A loop glutamate, flanked by an arginine and an aspartate, is the most distinctive residue of this site on a thioredoxin from Patulibacter. The loop follows an acidic stretch of helix and lies near the C-terminal helix. The binder is an antibody Fv, numbered sequentially along each chain. All structures and outcomes described here are computed, and none is measured.

Target sequence: MAGSVPEVTDTNFQAEVIEHDQATLVDFWAPWCGPCRAVSPVLEEIDGEREDVRVVKLNTDDNQQTAAKYGIMSIPTMIVFKNGQAVGQIVGAMPKPRLNAEIDRILA

Starting design: VH: QVQLQQPGAELVKPGASVKLSCKASGYDFIIYAMHWVKQRPGRGLEWIGRIIPSIIDIAYNEKFKSKATLQVDKPSSTAYMQLSSLTSEDSAVYYCARHRYKRLRVFAYWGQGTTLTVSS VL: QAVVTQESALTTSPGETVTLTCRSSTGAVTDENYANWVQEKPDHLFTGLIGGTSKRLPGVPARFSGSLIGDKAALTITGGQTEDEAIYFCALSHGKLWVFGGGTKLTVL

Backbone model:
Amino acid sequence: MAGSVPEVTDTNFQAEVIEHDQATLVDFWAPWCGPCRAVSPVLEEIDGEREDVRVVKLNTDDNQQTAAKYGIMSIPTMIVFKNGQAVGQIVGAMPKPRLNAEIDRILA
Amino acid sequence: QVQLQQPGAELVKPGASVKLSCKASGYDFIIYAMHWVKQRPGRGLEWIGRIIPSIIDIAYNEKFKSKATLQVDKPSSTAYMQLSSLTSEDSAVYYCARHRYKRLRVFAYWGQGTTLTVSS
Amino acid sequence: QAVVTQESALTTSPGETVTLTCRSSTGAVTDENYANWVQEKPDHLFTGLIGGTSKRLPGVPARFSGSLIGDKAALTITGGQTEDEAIYFCALSHGKLWVFGGGTKLTVL
């Protein structure tokens, strides 16, 4: 379904994010997180519209090893990965224009 | 409105190189791939490759890897394709195209094409 | 490597339904190939019609529909019009790569 952001897990993170050919924005979220749910539709739009980044999401309640590895201290936190490296992060929900500006800055 | 502007024609000699341009307007140039397509009569369309300007991510059709070089100039929102060691087989119409209309995965926007003639 | 094959020419009449097909040399066409249909009219006027197998670009008449039929992608024109006379290209994705077909010349008599 075109409106869904794919989930990644502790078990497939290496293949789906680190070894992936495309720059990948990982949305660290949880179902109880209101701001996470508010930004989710914005991230779906970005994933569908921009070609320079793909979006996936990781449920921090279910995937604690990856969340700990990247030092996730609050949610939502979005980390952009490029060529296997975390190249920047965005903390907190924000409107689409600001989120796009942050992504532009990180990928510059 | 999205526009892709290409020169109408280029005349070049065999063995030379040429740099074809595609000036984009009406959208955020750096976040969408620019695709290049070759058309010869009776041979349909051949996809050459695409470049994503913001991250300089390039994919080529294997057939064209030694022939074509894709580049961008971000400040002018212009994509370029350089074709090297030209032969008569390179005479064709070359299009730039953008694949995406919002979230739809469709080749929605096309340049009018540049007719390249390789002649001695 | 992959070759995309289309009918070279088809003839139809106004009001009739015609189906154009798009075959891949690598196997059955699926939704993962994101089949695209592009129309070319005189003076190199290219117009995207359909992508992702069946998703119609806004402004494209509803008589154009895309689907998978057997192992092929298909463009069906239901109740064809004289202005539908054109060359129709399909394109299939393989990861980052695209392969276009040879095009189908549709004549409407």

The starting design, which is the first incumbent, meets the target through its heavy chain. CDR-H1 and CDR-H2 gather around the target's R50, E51 and D52, while CDR-H3 reaches its G48, E49 and E51. Heavy-chain D28 sits near the like-charged target D104.

## Trial 1: heavy-chain I31V and I56V

Heavy-chain I31, in CDR-H1, rests against target R50 and D52 and forms a backbone hydrogen bond with E51. I56, in CDR-H2, has no lasting contact. Put simply, shortening both to valine is predicted to leave binding about as tight as before, and the incumbent stays. V31 keeps the same contacts and V56 gains none, so the lost methyl groups appear dispensable.

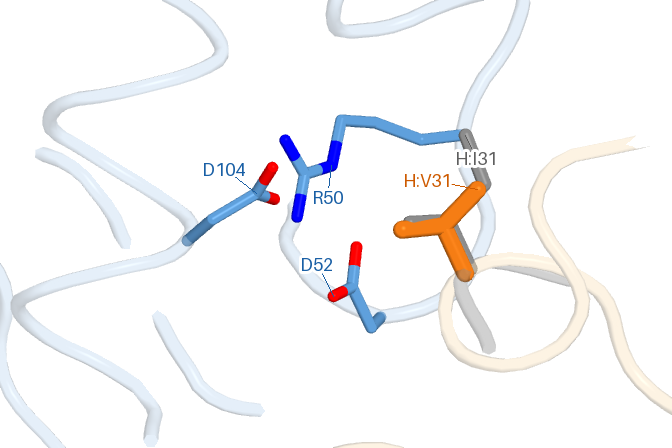
Heavy-chain I31V beside target R50, D52 and D104, with the old side chain gray, the new one orange and target residues blue. In every panel, a dashed line is a polar contact in that particular model; some don't hold up in repeat predictions, and the text doesn't count them.

## Trial 2: heavy-chain I31L and S54A

I31L moves a side-chain branch, while S54A removes the CDR-H2 hydroxyl that hydrogen-bonds to target D52. Introducing both brings a steep decline in predicted binding. The variant cannot be placed reliably on the target. The missing hydrogen bond is a plausible cause, although the leucine may contribute.

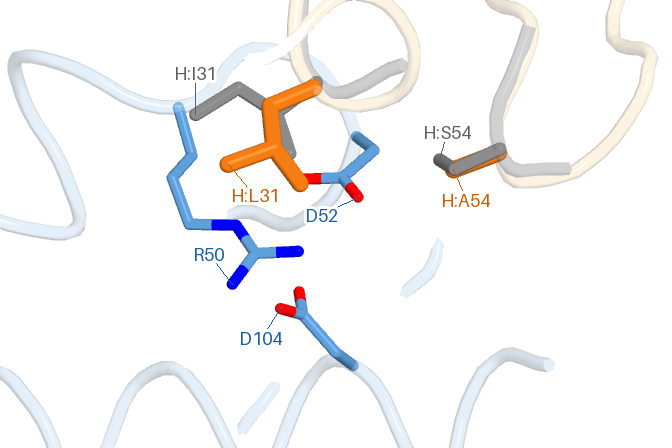
Heavy-chain I31L and S54A with target R50, D52 and D104, the variant laid onto the earlier design's pose.

## Trial 3: heavy-chain S54P

Proline alone now replaces the serine that touches and hydrogen-bonds to target D52. Relative to the incumbent, S54P strongly disfavors complex formation in the model. Again no dependable pose emerges. Proline cannot donate a hydrogen bond to the carboxylate and also restricts the backbone, and either could explain the loss.

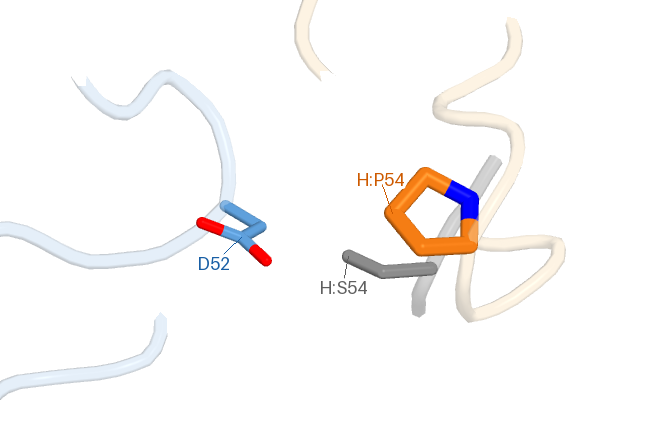
Heavy-chain S54P beside target D52.

## Trial 4: heavy-chain I30Y and I52L

Heavy-chain I30 grazes target D52, and I52, in CDR-H2, lies against E51 and D52. They become tyrosine and leucine. Of the two designs, the better predicted binder is the incumbent, by far. The variant has no trustworthy pose. A bulky ring or a reshaped aliphatic side chain might disturb the fit around D52, but their effects cannot be separated.

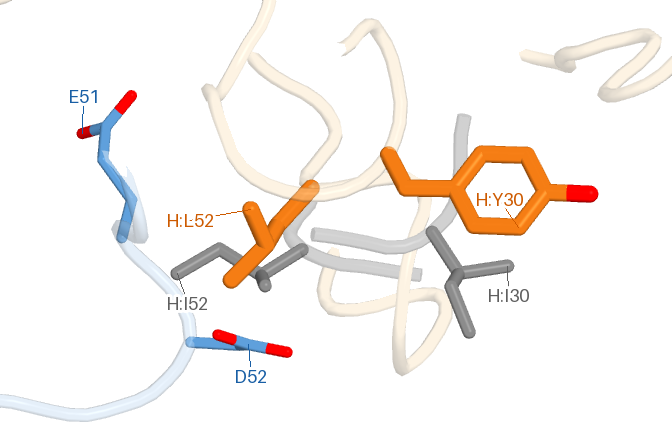
Heavy-chain I52L and I30Y near target E51 and D52.

## Trial 5: heavy-chain Y32H and light-chain K55N

Heavy-chain Y32 only brushes target E49 and E51, and light-chain K55, in CDR-L2, makes no stable contact. The Y32H and K55N variant gains greatly in predicted affinity and becomes the incumbent.

H32 hydrogen-bonds to target E51, while N55 stays clear of the target. In CDR-H3, heavy-chain R100 stops packing against E51, and K102 gains a salt bridge and a hydrogen bond to the backbone at target D47, plus contact with G48. This placement of a lysine against the acidic helix may explain much of the gain, though neither substitution can be credited alone.

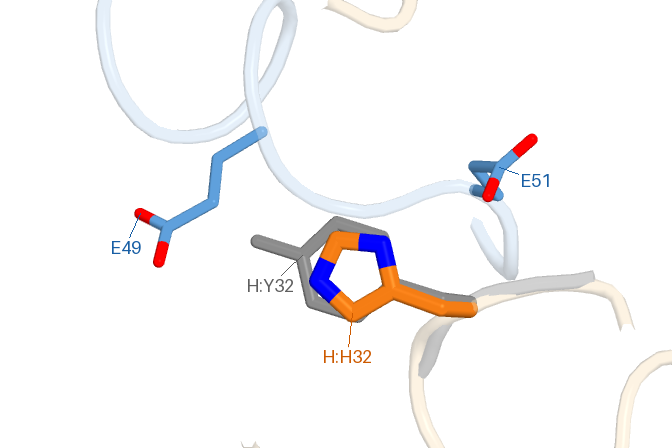
Heavy-chain Y32H beside target E49 and E51.

## Trial 6: light-chain E32G

This substitution strips the side chain from a CDR-L1 glutamate that has no regular contact with the target. Put simply, E32G is expected to make the binder stick much less tightly. The glycine makes no contact either, but heavy-chain K102 loses its hold on target D47 and G48, and heavy-chain R100 returns to E51. The glutamate may help position the basic CDR-H3 loop indirectly.

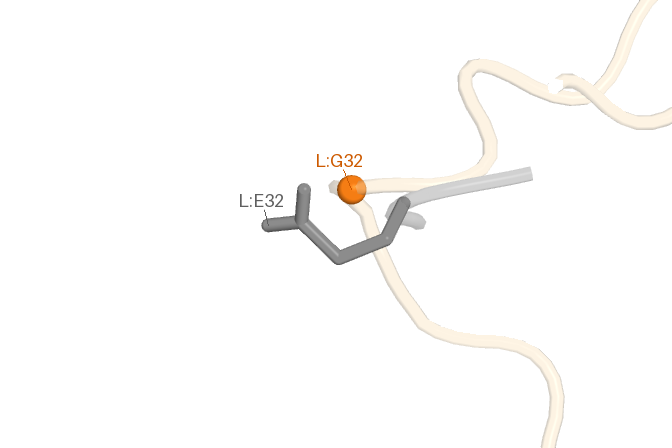
Light-chain E32G, with no target residue close enough to be drawn.

## Trial 7: heavy-chain I55Y and K102R

Heavy-chain I55 nestles against target D52, K82 and L107. K102 pairs with target D47, hydrogen-bonds to the backbones of D47, R50 and V53, and lies along G48, R50 and E51. With tyrosine and arginine in their places, predicted binding declines.

Y55 keeps its neighbors and adds a hydrogen bond to the backbone of target A23, while heavy-chain I52 loses touch with E51. R102 retains the salt bridge but loses the bonds to R50 and V53. A compact ammonium group may suit this cluster of backbone carbonyls better than a flat guanidinium, though the tyrosine could share the blame.

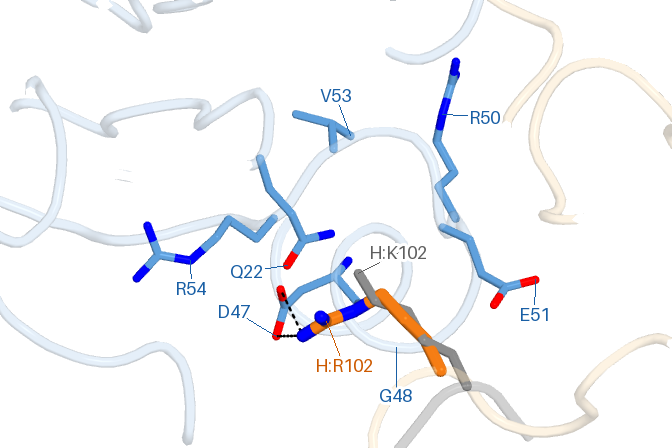
Heavy-chain K102R among target D47, G48, R50, E51 and V53.

## Trial 8: heavy-chain H99F and R103S

In CDR-H3, H99 just reaches target E51. R103 forms a salt bridge with target D47, hydrogen-bonds to the backbones of A2 and E44, and touches A2 and G48. Together, H99F and R103S strongly disfavor the modelled complex. F99 remains marginal, S103 contacts only G48, and heavy-chain K102 loses its packing on G48 and R50. Removing a positive charge from beside the acidic helix is the likelier cause, but it is not isolated.

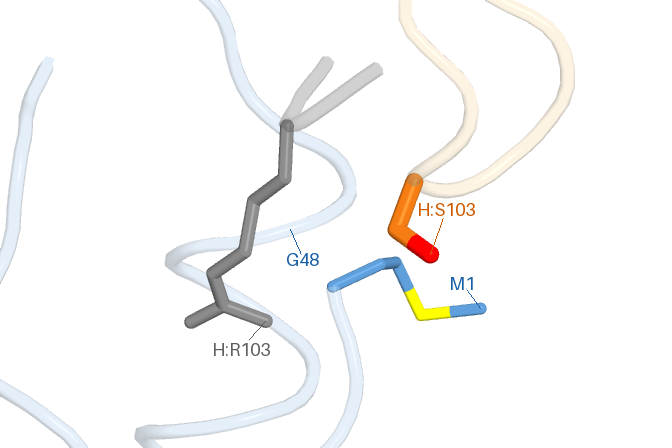
Heavy-chain R103S with target M1 and G48, the old binder laid onto the new pose.

## Trial 9: heavy-chain Y101R

Arginine replaces a CDR-H3 tyrosine that has no consistent target contact. Of the two designs, the incumbent is the better predicted binder. R101 merely skims target G48, while three heavy-chain contacts disappear: H32 with target E51, K102 with R50, and R103 with the E44 backbone. The tyrosine may support the shape of the loop, and the added charge finds no partner.

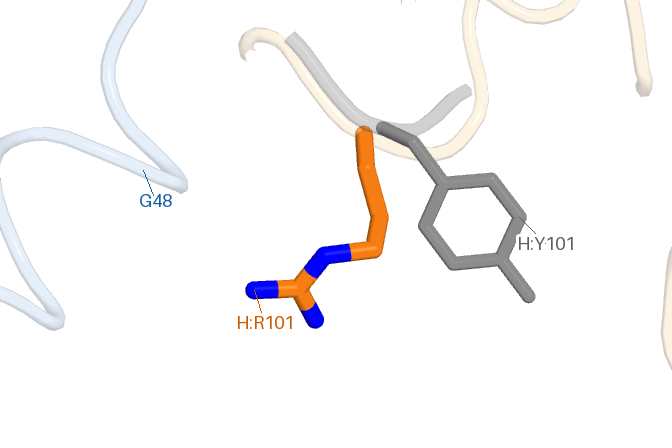
Heavy-chain Y101R near target G48.

## Trial 10: heavy-chain A33G and S54A

Heavy-chain A33 hydrogen-bonds through its backbone to target E51, and S54 bonds to D52. The variant with glycine and alanine at these positions loses much of its predicted affinity. No reliable pose is found. Glycine could loosen CDR-H1, but every variant lacking S54 has fared this way, which points toward the serine.

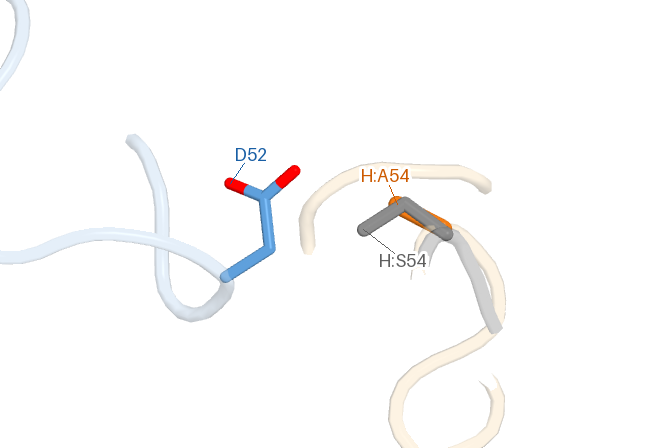
Heavy-chain S54A beside target D52.

## Trial 11: heavy-chain I31W and H99K

Heavy-chain I31 still lies against target R50 and D52, and H99 sits at the fringe of E51. Put simply, I31W with H99K is predicted to make the binder stick more tightly, and the pair is carried forward.

W31 spreads over target E49, R50 and N100, hydrogen-bonds to D104, and makes backbone bonds with both E51 and D52. K99 forms a salt bridge with E51, which loses its bond to heavy-chain H32. The indole offers a broad surface and a hydrogen-bond donor, and the lysine a complementary charge, so either or both may be responsible.

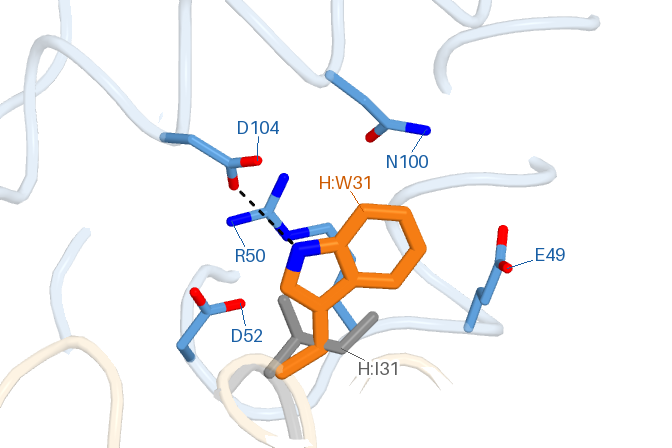
Heavy-chain I31W among target E49, R50, D52, N100 and D104.

## Trial 12: heavy-chain Y101R

The same substitution is made in the new incumbent, where Y101 still makes no persistent target contact. Introducing it brings a decline in computed binding. Once more R101 only grazes target G48, and heavy-chain K102 loses contact with R50. The repetition supports an indirect role for the tyrosine in positioning its neighbor.

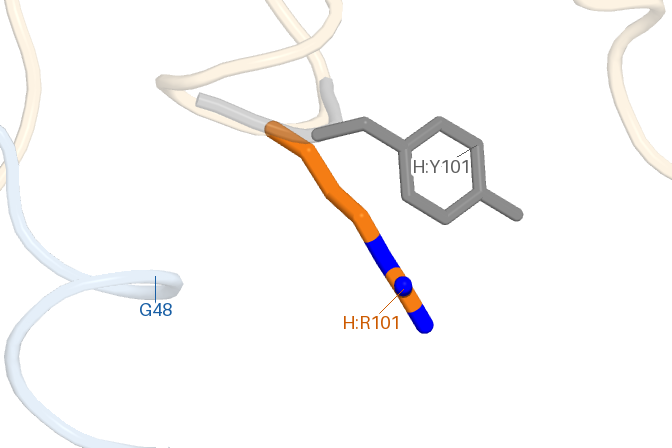
Heavy-chain Y101R beside target G48.

## Trial 13: heavy-chain H32S and R103K

Heavy-chain H32 now touches target E49 and E51 only lightly, and R103 forms a salt bridge with D47. Relative to the incumbent, H32S with R103K seems to disfavor the predicted complex. S32 remains peripheral, K103 only brushes target M1 and G3, and heavy-chain I55 loses contact with K82. Lysine keeps the charge without the salt bridge, suggesting that arginine's reach matters, although the smaller residue at 32 may also cost something.

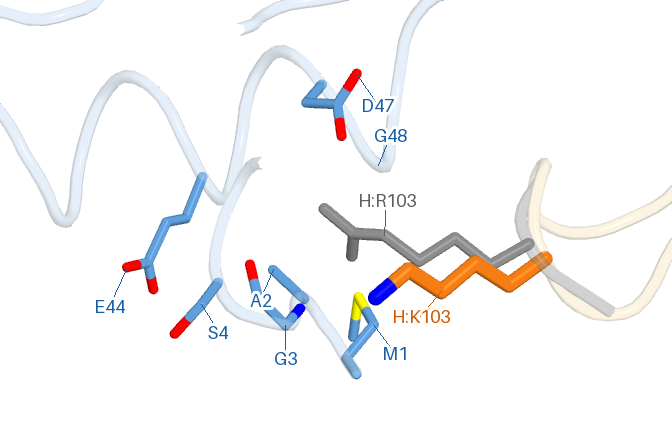
Heavy-chain R103K with target M1, G3, E44, D47 and G48.

## Trial 14: heavy-chain W31T and K102R

Threonine replaces the tryptophan that spans target E49, R50, N100 and D104, and arginine replaces the lysine bonded to D47, R50 and V53. Of the two designs, the incumbent is predicted to bind far better.

T31 falls back to the contacts of the original isoleucine. R102 again keeps target D47 but loses the hydrogen bonds to R50 and V53, and heavy-chain I55 slips off K82. New bonds to the target backbone at G48, E49 and S4 apparently do not compensate. Both substitutions probably contribute.

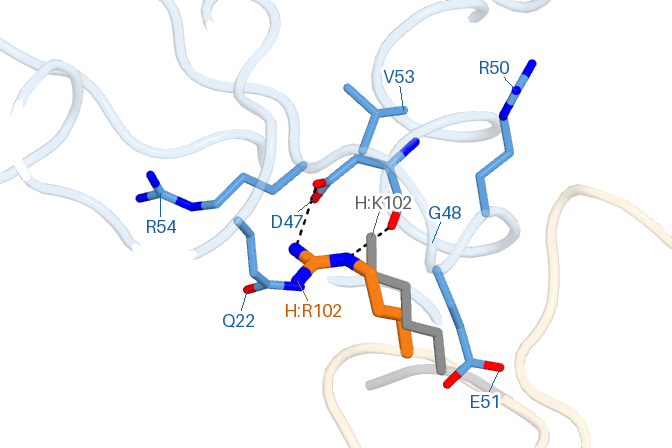
Heavy-chain K102R with target D47, G48, R50, E51 and V53.

## Trial 15: heavy-chain K102D

This single substitution reverses the charge of the lysine held by target D47 and the nearby backbone. The K102D variant suffers a large loss of predicted affinity. D102 makes no stable contact, although heavy-chain H32 gains a bond to the backbone of target E49. A short carboxylate cannot donate hydrogen bonds to carbonyls and is probably repelled by D47.

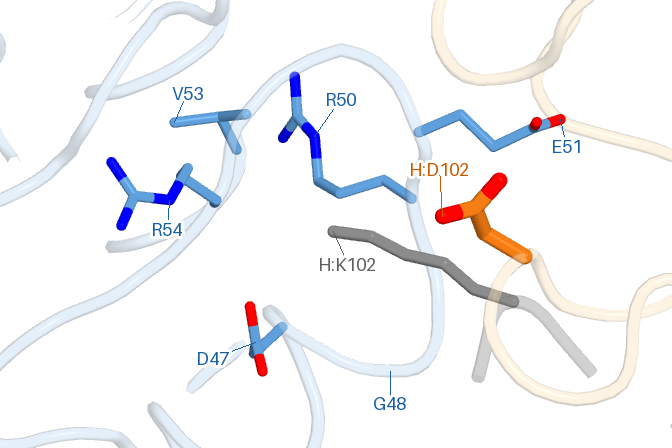
Heavy-chain K102D near target D47, G48, R50, E51 and V53.

## Trial 16: heavy-chain H32F

Phenylalanine replaces the histidine at the margin of target E49 and E51. Put simply, H32F is expected to make the binder stick more tightly, and it enters the incumbent. F32 packs against target E49, R50 and E51, probably using the nonpolar parts of these charged residues. Size or aromaticity alone cannot explain this, since the original tyrosine made only glancing contact, albeit with different neighbors.

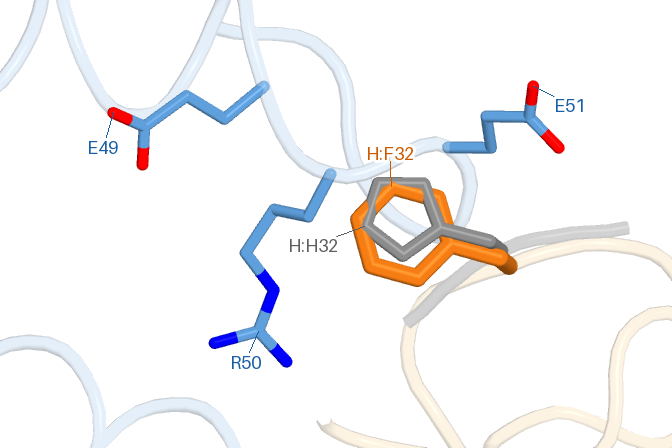
Heavy-chain H32F beside target E49, R50 and E51.

## Trial 17: heavy-chain I52N

A polar amide replaces the isoleucine resting on target D52. Introducing I52N brings a sharp decline in predicted binding. N52 still touches D52 and heavy-chain K102 gains packing on D47, but heavy-chain I55 loses target L107. These changes only partly explain so large an effect. Isoleucine's particular shape may brace CDR-H2, which would also fit the result with leucine in trial 4.

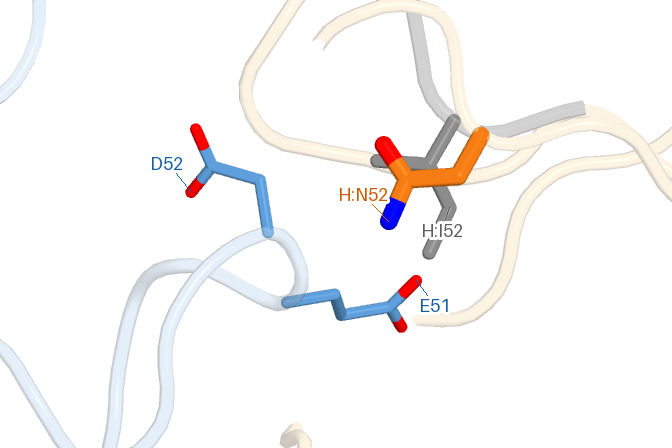
Heavy-chain I52N beside target E51 and D52.

## What the target asks of a binder

The best design is the incumbent from trial 16, carrying heavy-chain I31W, Y32F and H99K and light-chain K55N. It is predicted to bind far better than the start, with a confidently modelled interface that also includes heavy-chain I30 against target D104 and a salt bridge from light-chain K96 to target D21.

Final design: VH: QVQLQQPGAELVKPGASVKLSCKASGYDFIWFAMHWVKQRPGRGLEWIGRIIPSIIDIAYNEKFKSKATLQVDKPSSTAYMQLSSLTSEDSAVYYCARKRYKRLRVFAYWGQGTTLTVSS VL: QAVVTQESALTTSPGETVTLTCRSSTGAVTDENYANWVQEKPDHLFTGLIGGTSNRLPGVPARFSGSLIGDKAALTITGGQTEDEAIYFCALSHGKLWVFGGGTKLTVL

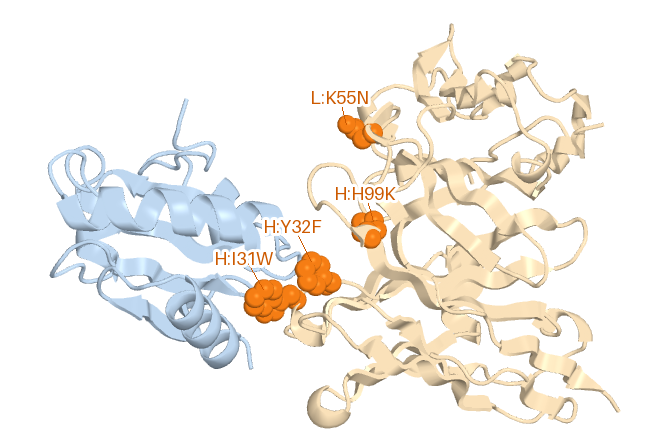
The whole final complex, with the target pale blue, the binder pale orange and side chains that differ from the start shown as orange spheres.

The predictions favor precisely placed positive charges in CDR-H3: K99 against target E51, R103 against D47, and K102 between D47 and the loop backbone. In CDR-H1 they favor W31 reaching target N100 and D104, F32 lying over E49 to E51, and the A33 backbone bonded to E51. In CDR-H2 they favor the S54 hydroxyl on target D52, flanked by the nonpolar I52 and I55. Support is firmest at heavy-chain 32, 52, 54 and 102, where single substitutions test contacting residues.

The predictions argue against an acid at heavy-chain 102, asparagine at 52 and loss of the serine at 54, and more tentatively against exchanging lysine and arginine at 102 or 103. They also discourage adding charge without a partner, and favor keeping heavy-chain Y101 and light-chain E32, which appear to support the interface without touching the target.